Antibody variants against a PadR-like transcriptional regulator

The surface covered by this antibody Fv lay on a PadR-like family transcriptional regulator from Bacillota. It was formed by the end of one helix, the short loop following it, and the exposed face of a second helix near the C-terminus, where leucines sat among several glutamates. The patch was therefore partly hydrophobic and partly acidic.

The target sequence was: MANSSQLLKGILEGCILKIISRKETYGYELYNSLKLTGFEDLPEGTLYPLLIRLEKNGLLSSVSRNSPFGPKRKYYSLTKLGEEELLEFCASWSKISESVNKVLED

The starting heavy-chain and light-chain variable domains were: VH: QLQLQESGPGLVKPSETLTLTCTVSGGSISSGFPKGVWIRQPPGKGLEWIGHIFGGRLTNYNPSLKSRVTVSVDTSKNQFSLKLNSVAATDTALYYCARLRRSFGGLRFDIWGQGTLVTVSS VL: QSALTQPASVSGSPGQSITISCTGTSSVVFSDPGVSWYQQHPGKAPELMIYKASTRPSGVSDRFSGSKSGNTASLTISGLQAEDEADYYCSSVDRDAEVVFGGGTKLTVL

The predicted pose of the binder on its target:
């Protein structure tokens, strides 16, 4: 059987946009947020390629901040284009999830 | 089939407000997620994006028009609208409404109205 | 000046292939894959021909194809026909969700 990460493959980027829309977020904070919402089997290396893709496509912007006592961190926030993408994702997910639930009913 | 039709005045005097309405037929704009775009074309010239709206609330406008333009949605009438304040002769154009669709990171306009000519003349 | 540059005109004879280019400036970077192409006949509304750089909507002839390399997108029309004579526009969107159209290319079929 496909594991839960395979079933989520097409929607995880939308979830990332949603979490970042709430506040500026760095990678490890994002990873922990996803696990706390129920993505418990999420591999740690899954997020970095997605963040790169989201930034490359102009949906995220980032700043790096130095710390005197810790590593430099890359903080992400939504661009205006990212806000539009998130709204479309939420609408699409509502429609798709409703259809899937109807198919799965007895 | 889904169709879009622009309506409004063909002639507007300088300094007045232009209001155009796009009526959607053959489907509902409220079925999930209201969205639409306004695009214009001055005579003999290219296409110019005016602005668009997502979800009835998230708007974006061409910076050159931003101070004068409002786009809105009325789901009860299955319509979206363009309001352009303080018009001048340079606002004379063919005005189109269109259905806005997303590709990841991008936008496309797959169904267009026929266009309505608006002339700004004193 | 548009942030997307197209040639003002191109021409070809029936049966030939032609290519129309669309190049982003340093201030506009094509999102991958965000480019769309529109055909406009005189007196008519534009019609979507290509989106996502290379995808054809249902009902568009397979004589139309699109590609992208770096910051340049291309629309290719093979087997050129008289009805292909029209204006062609490329379009993209930036990170501020601002839509940009190219200046348009007039295709003449000789």
């Amino acid at each position: 059987m496909a594991n839960s990460s395979q079933l989520l493959k097409g929607i995880l980027e939308g979830c990332i946009l949603k979490i970042i829309s709430r506040k500026e977020t760095y990678g490890y904070e994002l990873y922990n947020s996803l696990k706390l919402t129920g993505f418990e089997d999420l591999p740690e290396g899954t997020l970095y390629p997605l963040l790169i893709r989201l930034e490359k496509n102009g949906l995220l912007s980032s700043v790096s901040r130095n710390s005197p006592f810790g590593p430099k961190r890359k903080y992400y926030s939504l661009t205006k284009l990212g806000e539009e993408e998130l709204l479309e994702f939420c609408a699409s997910w509502s429609k798709i999830s409703e259809s899937v639930n109807k198919v799965l009913e007895d | 089939q889904l169709q879009l039709q622009e309506s409004g005045p063909g002639l507007v005097k300088p300094s007045e407000t232009l209001t155009l309405t796009c009526t959607v037929s053959g489907g509902s704009i409220s079925s999930g997620f209201p969205k639409g775009v306004w695009i214009r074309q001055p005579p003999g010239k290219g296409l110019e994006w005016i602005g668009h709206i997502f979800g009835g609330r998230l708007t974006n406008y061409n910076p050159s028009l931003k101070s004068r333009v409002t786009v809105s949605v009325d789901t009860s009438k299955n319509q979206f609208s363009l309001k352009l304040n303080s018009v001048a002769a340079t606002d004379t154009a063919l005005y189109y409404c269109a259905r806005l669709r997303r590709s990841f990171g991008g936008l496309r306009f797959d169904i267009w109205g026929q266009g309505t000519l608006v002339t700004v003349s004193s | 000046q548009s942030a997307l540059t197209q040639p003002a005109s191109v021409s070809g004879s029936p049966g030939q292939s032609i290519t129309i280019s669309c190049t982003g400036t340093s201030s506009v970077v094509f999102s991958d894959p965000g480019v769309s192409w529109y055909q406009q006949h005189p007196g008519k509304a534009p019609e979507l021909m290509i989106y996502k750089a290379s995808t054809r909507p249902s009902g568009v002839s397979d004589r139309f194809s699109g590609s992208k390399s770096g910051n340049t997108a291309s629309l290719t029309i093979s087997g050129l026909q008289a009805e292909d004579e029209a204006d062609y526009y490329c379009s993209s969107v930036d990170r501020d969700a601002e839509v940009v159209f190219g200046g348009g290319t007039k295709l003449t079929v000789l």

Every structure and every effect on binding described here was predicted by computation, and none was measured. The variants formed a ranked series in which a script chose the substitutions and each trial was compared with the best design up to that point, called the working design. Residues are numbered sequentially along each chain, without an antibody numbering scheme.

Trial 1 made light-chain G34Y in CDR-L1, where the glycine had no stable contact with the target. Predicted binding was about the same, and the starting design remained the working design. The tyrosine lay against target Asn57 and Leu81, but heavy-chain Phe104 lost target Arg53 and Asn57, and heavy-chain Leu58 lost target Glu83. The new packing may simply have been offset by these losses.

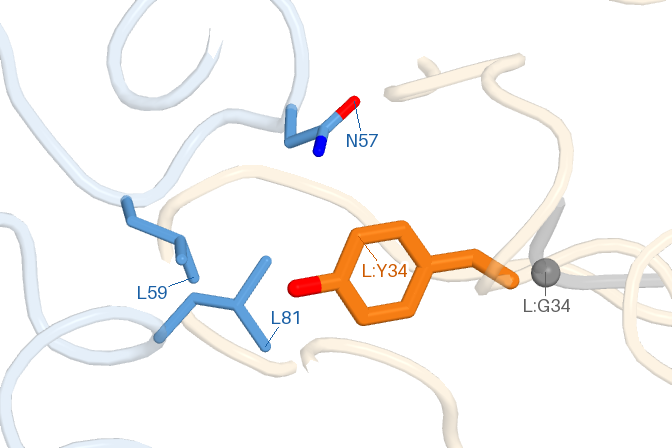
Light-chain G34Y is shown with the old residue in gray, the new side chain in orange, and target Asn57, Leu59 and Leu81 in blue. The close-ups each come from a single predicted structure, whose polar contacts are dashed; the discussion ignores those that don't recur across predictions.

Trial 2 tested heavy-chain F33Y in CDR-H1, whose phenylalanine rested on target Leu87, Glu88 and Ala91. The variant was expected to bind about equally well and was not kept. Tyrosine held on to target Leu87 and Ala91 while giving up Glu88, which suggested that the nonpolar contacts were the useful part and that a hydroxyl added little.

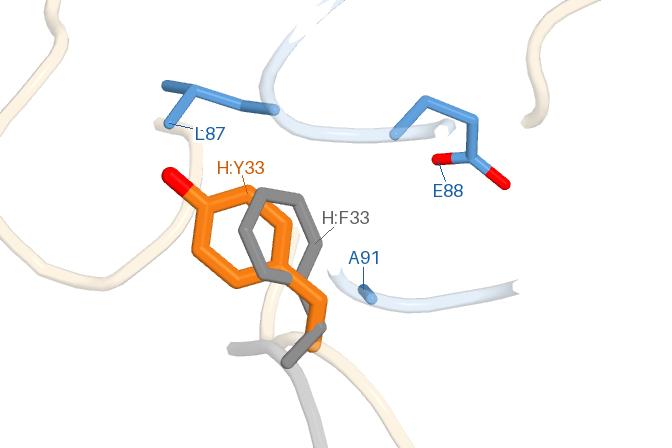
Heavy-chain F33Y is shown beside target Leu87, Glu88 and Ala91.

Trial 3 combined heavy-chain F104L with light-chain D94S. In CDR-H3, the phenylalanine reached across target Glu13, Arg53, Leu54, Asn57, Leu59 and Glu85, whereas the CDR-L3 aspartate only grazed target Leu81. The pair brought no appreciable predicted change and was set aside. Leucine covered just target Asn57, Leu59 and Glu85, and serine was as marginal as the aspartate had been. The broad reach of the aromatic ring apparently counted for less than its footprint implied.

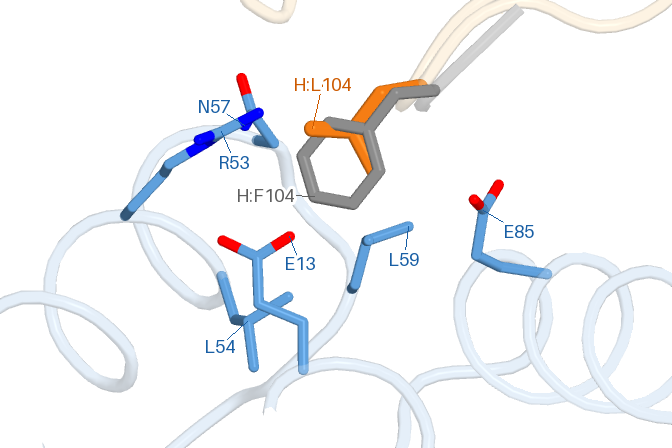
Heavy-chain F104L is shown among target Glu13, Arg53, Leu54, Asn57, Leu59 and Glu85.

Trial 4 replaced the same widely contacting phenylalanine on its own, with heavy-chain F104N. Modelled binding again held level, and the working design stayed as it was. The small polar side chain merely brushed target Asn57 and Glu85. Since nearly all the packing could go without an evident penalty, this position was probably not an anchor.

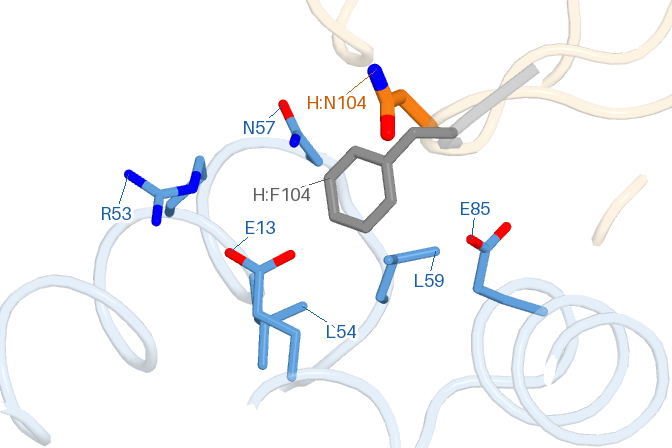
Heavy-chain F104N is drawn with target Glu13, Arg53, Leu54, Asn57, Leu59 and Glu85.

Trial 5 paired heavy-chain L58V with light-chain D32M. The CDR-H2 leucine lay against target Glu83, Glu84 and Leu87, and the CDR-L1 aspartate hydrogen-bonded through its backbone to target Asn57. There was neither a predicted gain nor a loss, and the pair was dropped. Valine retained only target Leu87, and methionine made no lasting contact. Meanwhile light-chain Phe30 settled onto target Asn57, Gly58 and Leu81, and heavy-chain Phe104 left target Arg53, Leu54 and Leu59. Contact seemed to have been redistributed to no net benefit.

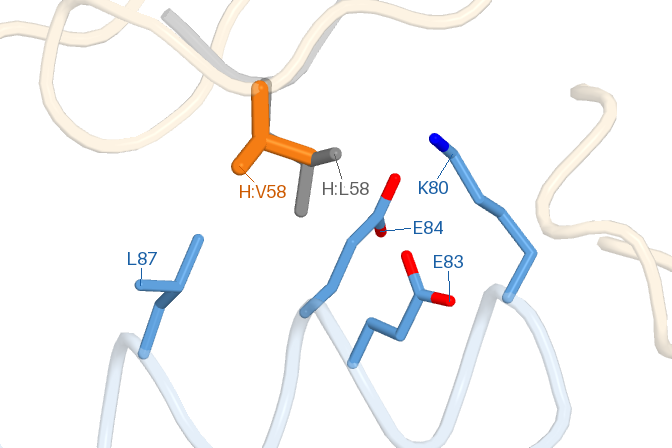
Heavy-chain L58V is shown near target Lys80, Glu83, Glu84 and Leu87.

Trial 6 made heavy-chain F33I/F104H, replacing both the ring on target Leu87, Glu88 and Ala91 and the ring spanning the region around target Leu59 and Glu85. This variant was expected to be a comparable binder and was not carried forward. Isoleucine still met target Leu87 and Ala91, while histidine scarcely reached target Asn57 and Glu85. Heavy-chain position 33 thus appeared to manage with an aliphatic surface as well as an aromatic one.

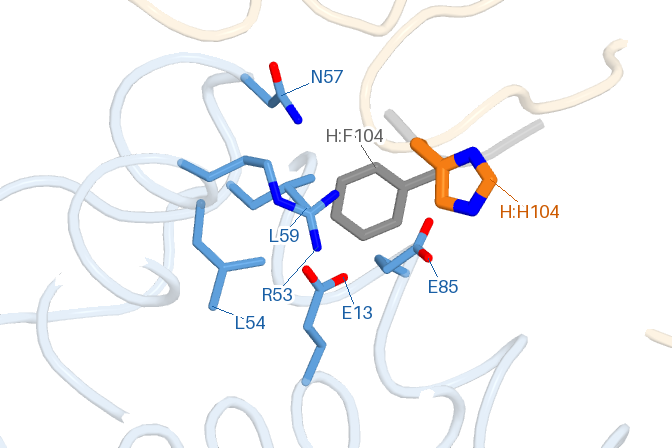
Heavy-chain F104H appears with target Glu13, Arg53, Leu54, Asn57, Leu59 and Glu85.

Trial 7 introduced light-chain R95G/D96E in CDR-L3. The arginine lay over target Gly58 and Thr79 and shared a main-chain hydrogen bond with target Leu81, while the aspartate only skimmed target Lys80. The result was a predicted loss, and the working design was retained. The variant could not be placed reliably on the target, so its contacts were unknown. Glycine would remove the side-chain packing and could loosen the hydrogen-bonded backbone, although a contribution from the glutamate could not be excluded.

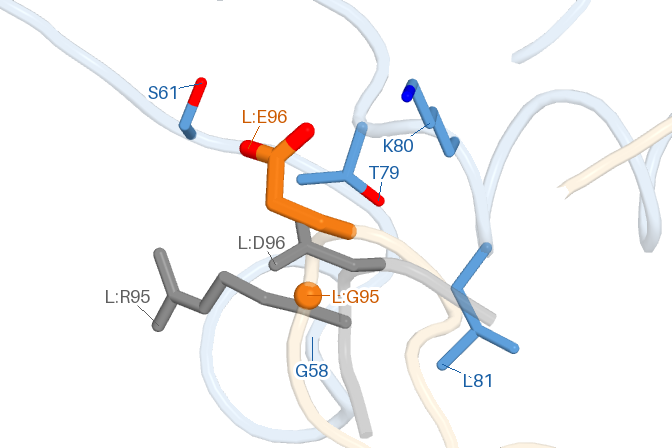
Light-chain R95G/D96E is shown with target Gly58, Ser61, Thr79, Lys80 and Leu81.

Trial 8 tested light-chain D32H, at the aspartate whose backbone bonded to target Asn57. Computed binding was essentially unchanged, and the substitution was left behind. Histidine made only glancing contact with that asparagine. Together with the earlier methionine variant, this suggested that neither the negative charge nor the hydrogen bond mattered much here.

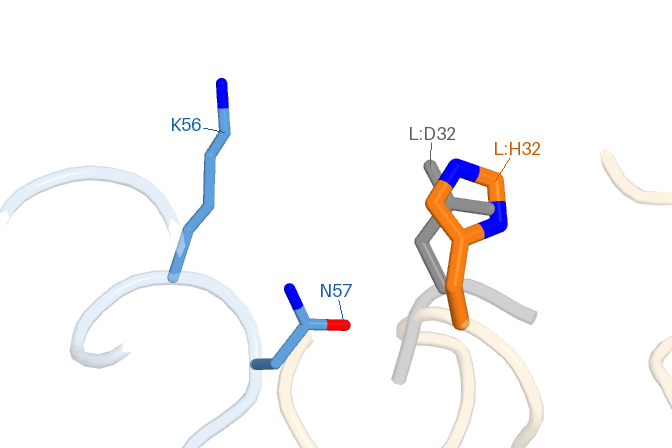
Light-chain D32H is shown next to target Lys56 and Asn57.

Trial 9 made light-chain D94T, at the CDR-L3 aspartate that just grazed target Leu81. The variant was expected to be a stronger binder and became the working design. Threonine touched that leucine no more than aspartate had, so the contacts did not explain the gain. A β-branched side chain may have steadied the loop next to light-chain Arg95. Removing the charge seemed a less complete explanation, because serine had brought no gain here, albeit alongside another substitution.

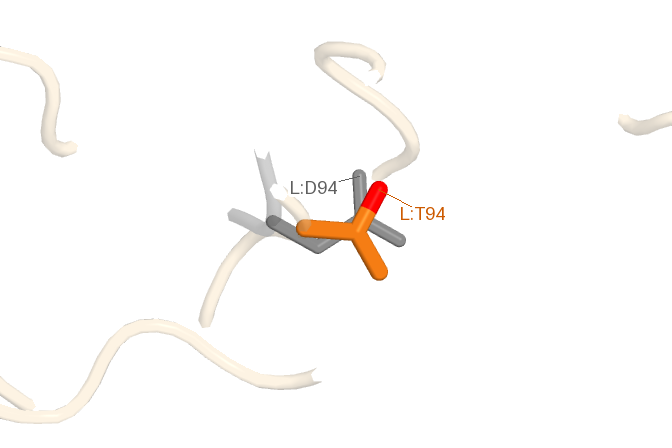
Light-chain D94T is shown with no target residue close enough to be drawn.

Trial 10 introduced light-chain S31R/A97V. In the working design, the CDR-L1 serine sat against target Lys56 and Asn57, and the CDR-L3 alanine was tucked among target Lys80, Leu81 and Glu84. A large predicted loss followed, and the pair was discarded. No trustworthy arrangement of the complex emerged. Both substitutions enlarged small residues already touching the target, so crowding was a plausible cause, but either or both could have been responsible.

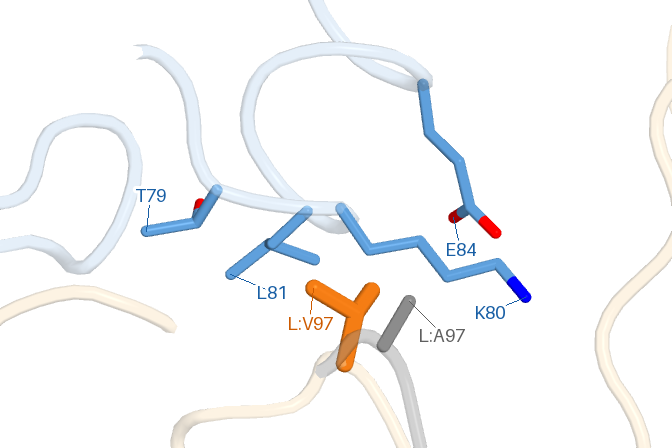
Light-chain A97V, with the variant laid onto the earlier design's pose, is shown beside target Thr79, Lys80, Leu81 and Glu84.

Trial 11 combined heavy-chain F54L with light-chain G34Y. The CDR-H2 phenylalanine leaned on target Glu84, and the glycine still had no persistent contact. This gave a predicted gain, and both substitutions entered the working design. Leucine kept the contact with target Glu84 and tyrosine packed against target Leu81, while heavy-chain Phe104 withdrew from target Glu13, Arg53 and Leu54. The smaller leucine may have fitted the helix more easily as the tyrosine covered exposed hydrophobic surface. The tyrosine alone had been neutral in trial 1, but that was on a different background and the leucine was never tested alone, so the credit belonged to the pair.

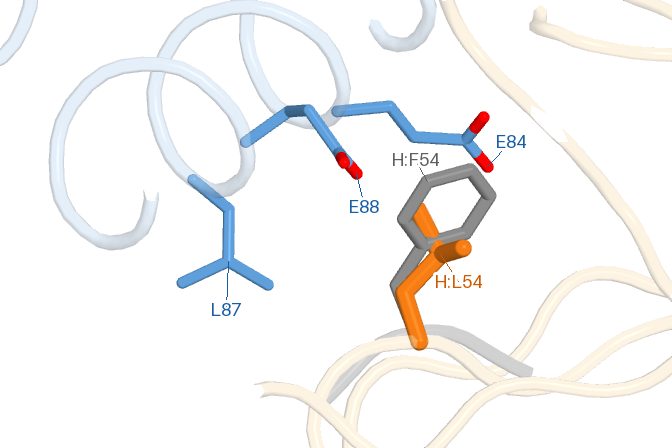
Heavy-chain F54L is shown facing target Glu84, Leu87 and Glu88.

Trial 12 paired heavy-chain G36W in CDR-H1 with light-chain V99T in CDR-L3, where neither original residue had a steady hold on the target. The variant was expected to be a stronger binder, and both were carried forward. The new residues also stayed off the target, but the interface shifted. Heavy-chain Lys35 moved its salt bridge from target Glu88 to Glu84, and heavy-chain Leu54 spread onto target Leu87 and Glu88. Heavy-chain His52 and Arg102 ceased to pack against target Glu84. The effect was presumably indirect, perhaps through altered packing beneath the loops, and could not be assigned to either substitution alone.

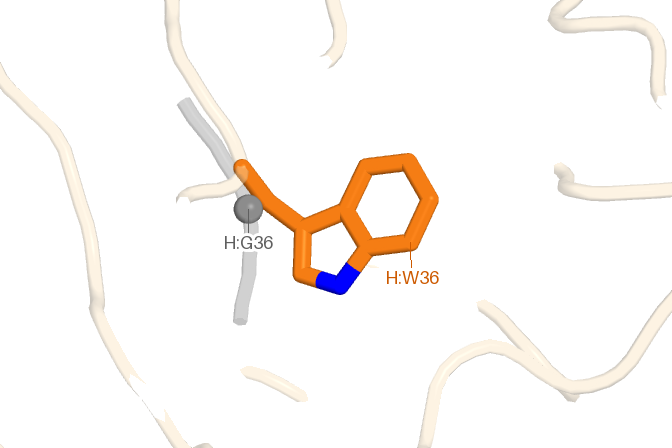
Heavy-chain G36W is shown without target residues, none being near enough to draw.

Trial 13 made heavy-chain G32N/N60R. The CDR-H1 glycine had no regular partner on the target, and the CDR-H2 asparagine rested on target Lys80. Predicted binding stayed about level, so the working design stood. The new asparagine hydrogen-bonded to target Lys95. The arginine packed against target Lys80, bonded to its backbone, and formed salt bridges with target Glu83 and Glu84. Light-chain Asp96 also met target Lys80, while heavy-chain Leu58 lost target Glu84. The added polar bonds may only have repaid the cost of shedding water and ordering flexible side chains.

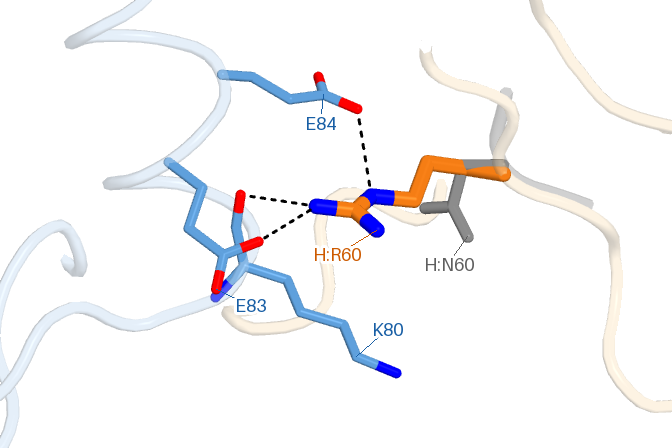
Heavy-chain N60R is shown alongside target Lys80, Glu83 and Glu84.

Trial 14 tested light-chain R95T/A97N. The arginine covered target Gly58 and Thr79, with main-chain hydrogen bonds to target Lys80 and Leu81, and the alanine nestled against target Lys80, Leu81 and Glu84. This variant was expected to be a weaker binder and was not adopted. Yet all those contacts survived, the asparagine added a hydrogen bond to target Glu84, and heavy-chain His52 regained its packing there. The contacts therefore did not account for the loss. A larger polar group may have been costly in the alanine's niche, or threonine may have been a poor replacement for a long basic side chain.

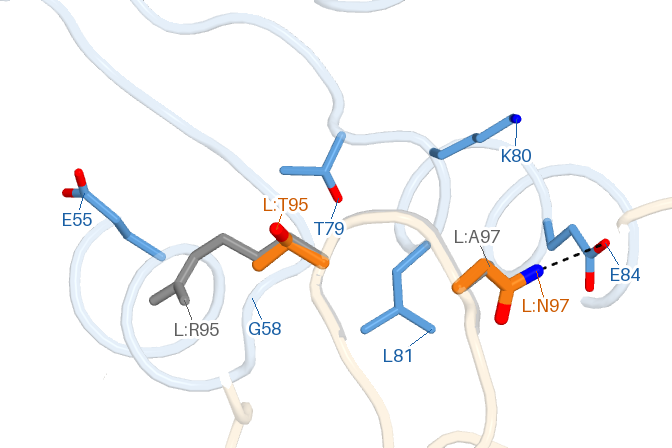
Light-chain R95T/A97N is shown with target Glu55, Gly58, Thr79, Lys80, Leu81 and Glu84.

Trial 15 made light-chain R95K alone, at the arginine lying on target Gly58 and Thr79 and bonded to the backbone of target Lys80 and Leu81. No real change in binding was predicted, and arginine was retained. Lysine reproduced these interactions, suggesting that the guanidinium group was dispensable when another long, positive side chain took its place.

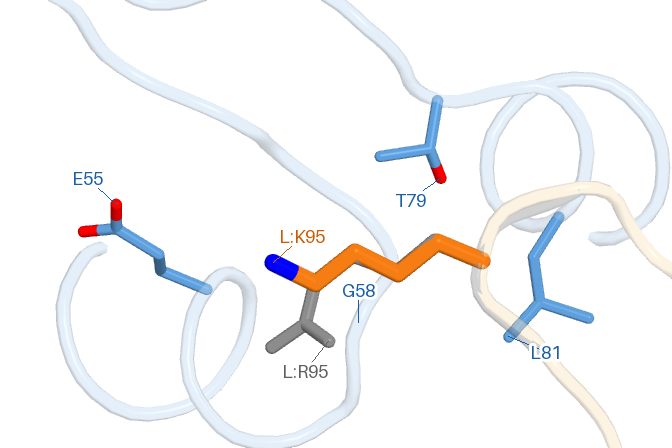
Light-chain R95K is shown beside target Glu55, Gly58, Thr79 and Leu81.

The best design overall was that of trial 12, carrying heavy-chain G36W/F54L and light-chain G34Y/D94T/V99T. It was expected to be a far stronger binder than the starting design, and its interface was modelled with confidence.

Its sequences were: VH: QLQLQESGPGLVKPSETLTLTCTVSGGSISSGFPKWVWIRQPPGKGLEWIGHILGGRLTNYNPSLKSRVTVSVDTSKNQFSLKLNSVAATDTALYYCARLRRSFGGLRFDIWGQGTLVTVSS VL: QSALTQPASVSGSPGQSITISCTGTSSVVFSDPYVSWYQQHPGKAPELMIYKASTRPSGVSDRFSGSKSGNTASLTISGLQAEDEADYYCSSVTRDAETVFGGGTKLTVL

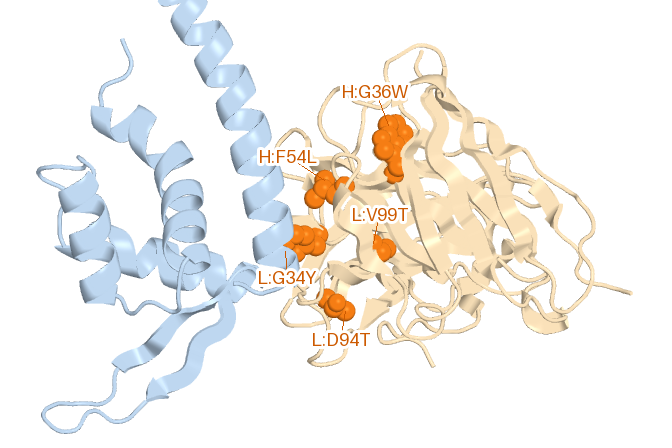
The whole final complex is shown with the target in pale blue, the binder in pale orange, and the side chains that differ from the start as orange spheres.

Taken together, the predictions favored a binder that held CDR-L3 closely against target Thr79, Lys80 and Leu81. That meant arginine or lysine at light-chain position 95, with its backbone hydrogen-bonded to the target, a small alanine at light-chain 97, and threonine at light-chain 94. Light-chain Val93 and Tyr34 covered target Leu81, while light-chain Ser31 and Tyr34 hydrogen-bonded to the helix end at target Lys56 and Asn57.

Along the acidic helix, the favored design placed hydrophobic side chains at heavy-chain positions 33, 54 and 58 around target Leu87. Heavy-chain Lys35 and His52 engaged target Glu84, and heavy-chain Arg102 paired with target Glu85, with heavy-chain Trp36 and light-chain Thr99 favored as a pair behind the interface. The predictions were largely indifferent to the side chains tried at heavy-chain 104 and light-chain 32, and to extra salt bridges from heavy-chain 60. What they argued against, on the evidence of paired substitutions, was shortening light-chain Arg95 or enlarging the small residues at light-chain positions 31 and 97.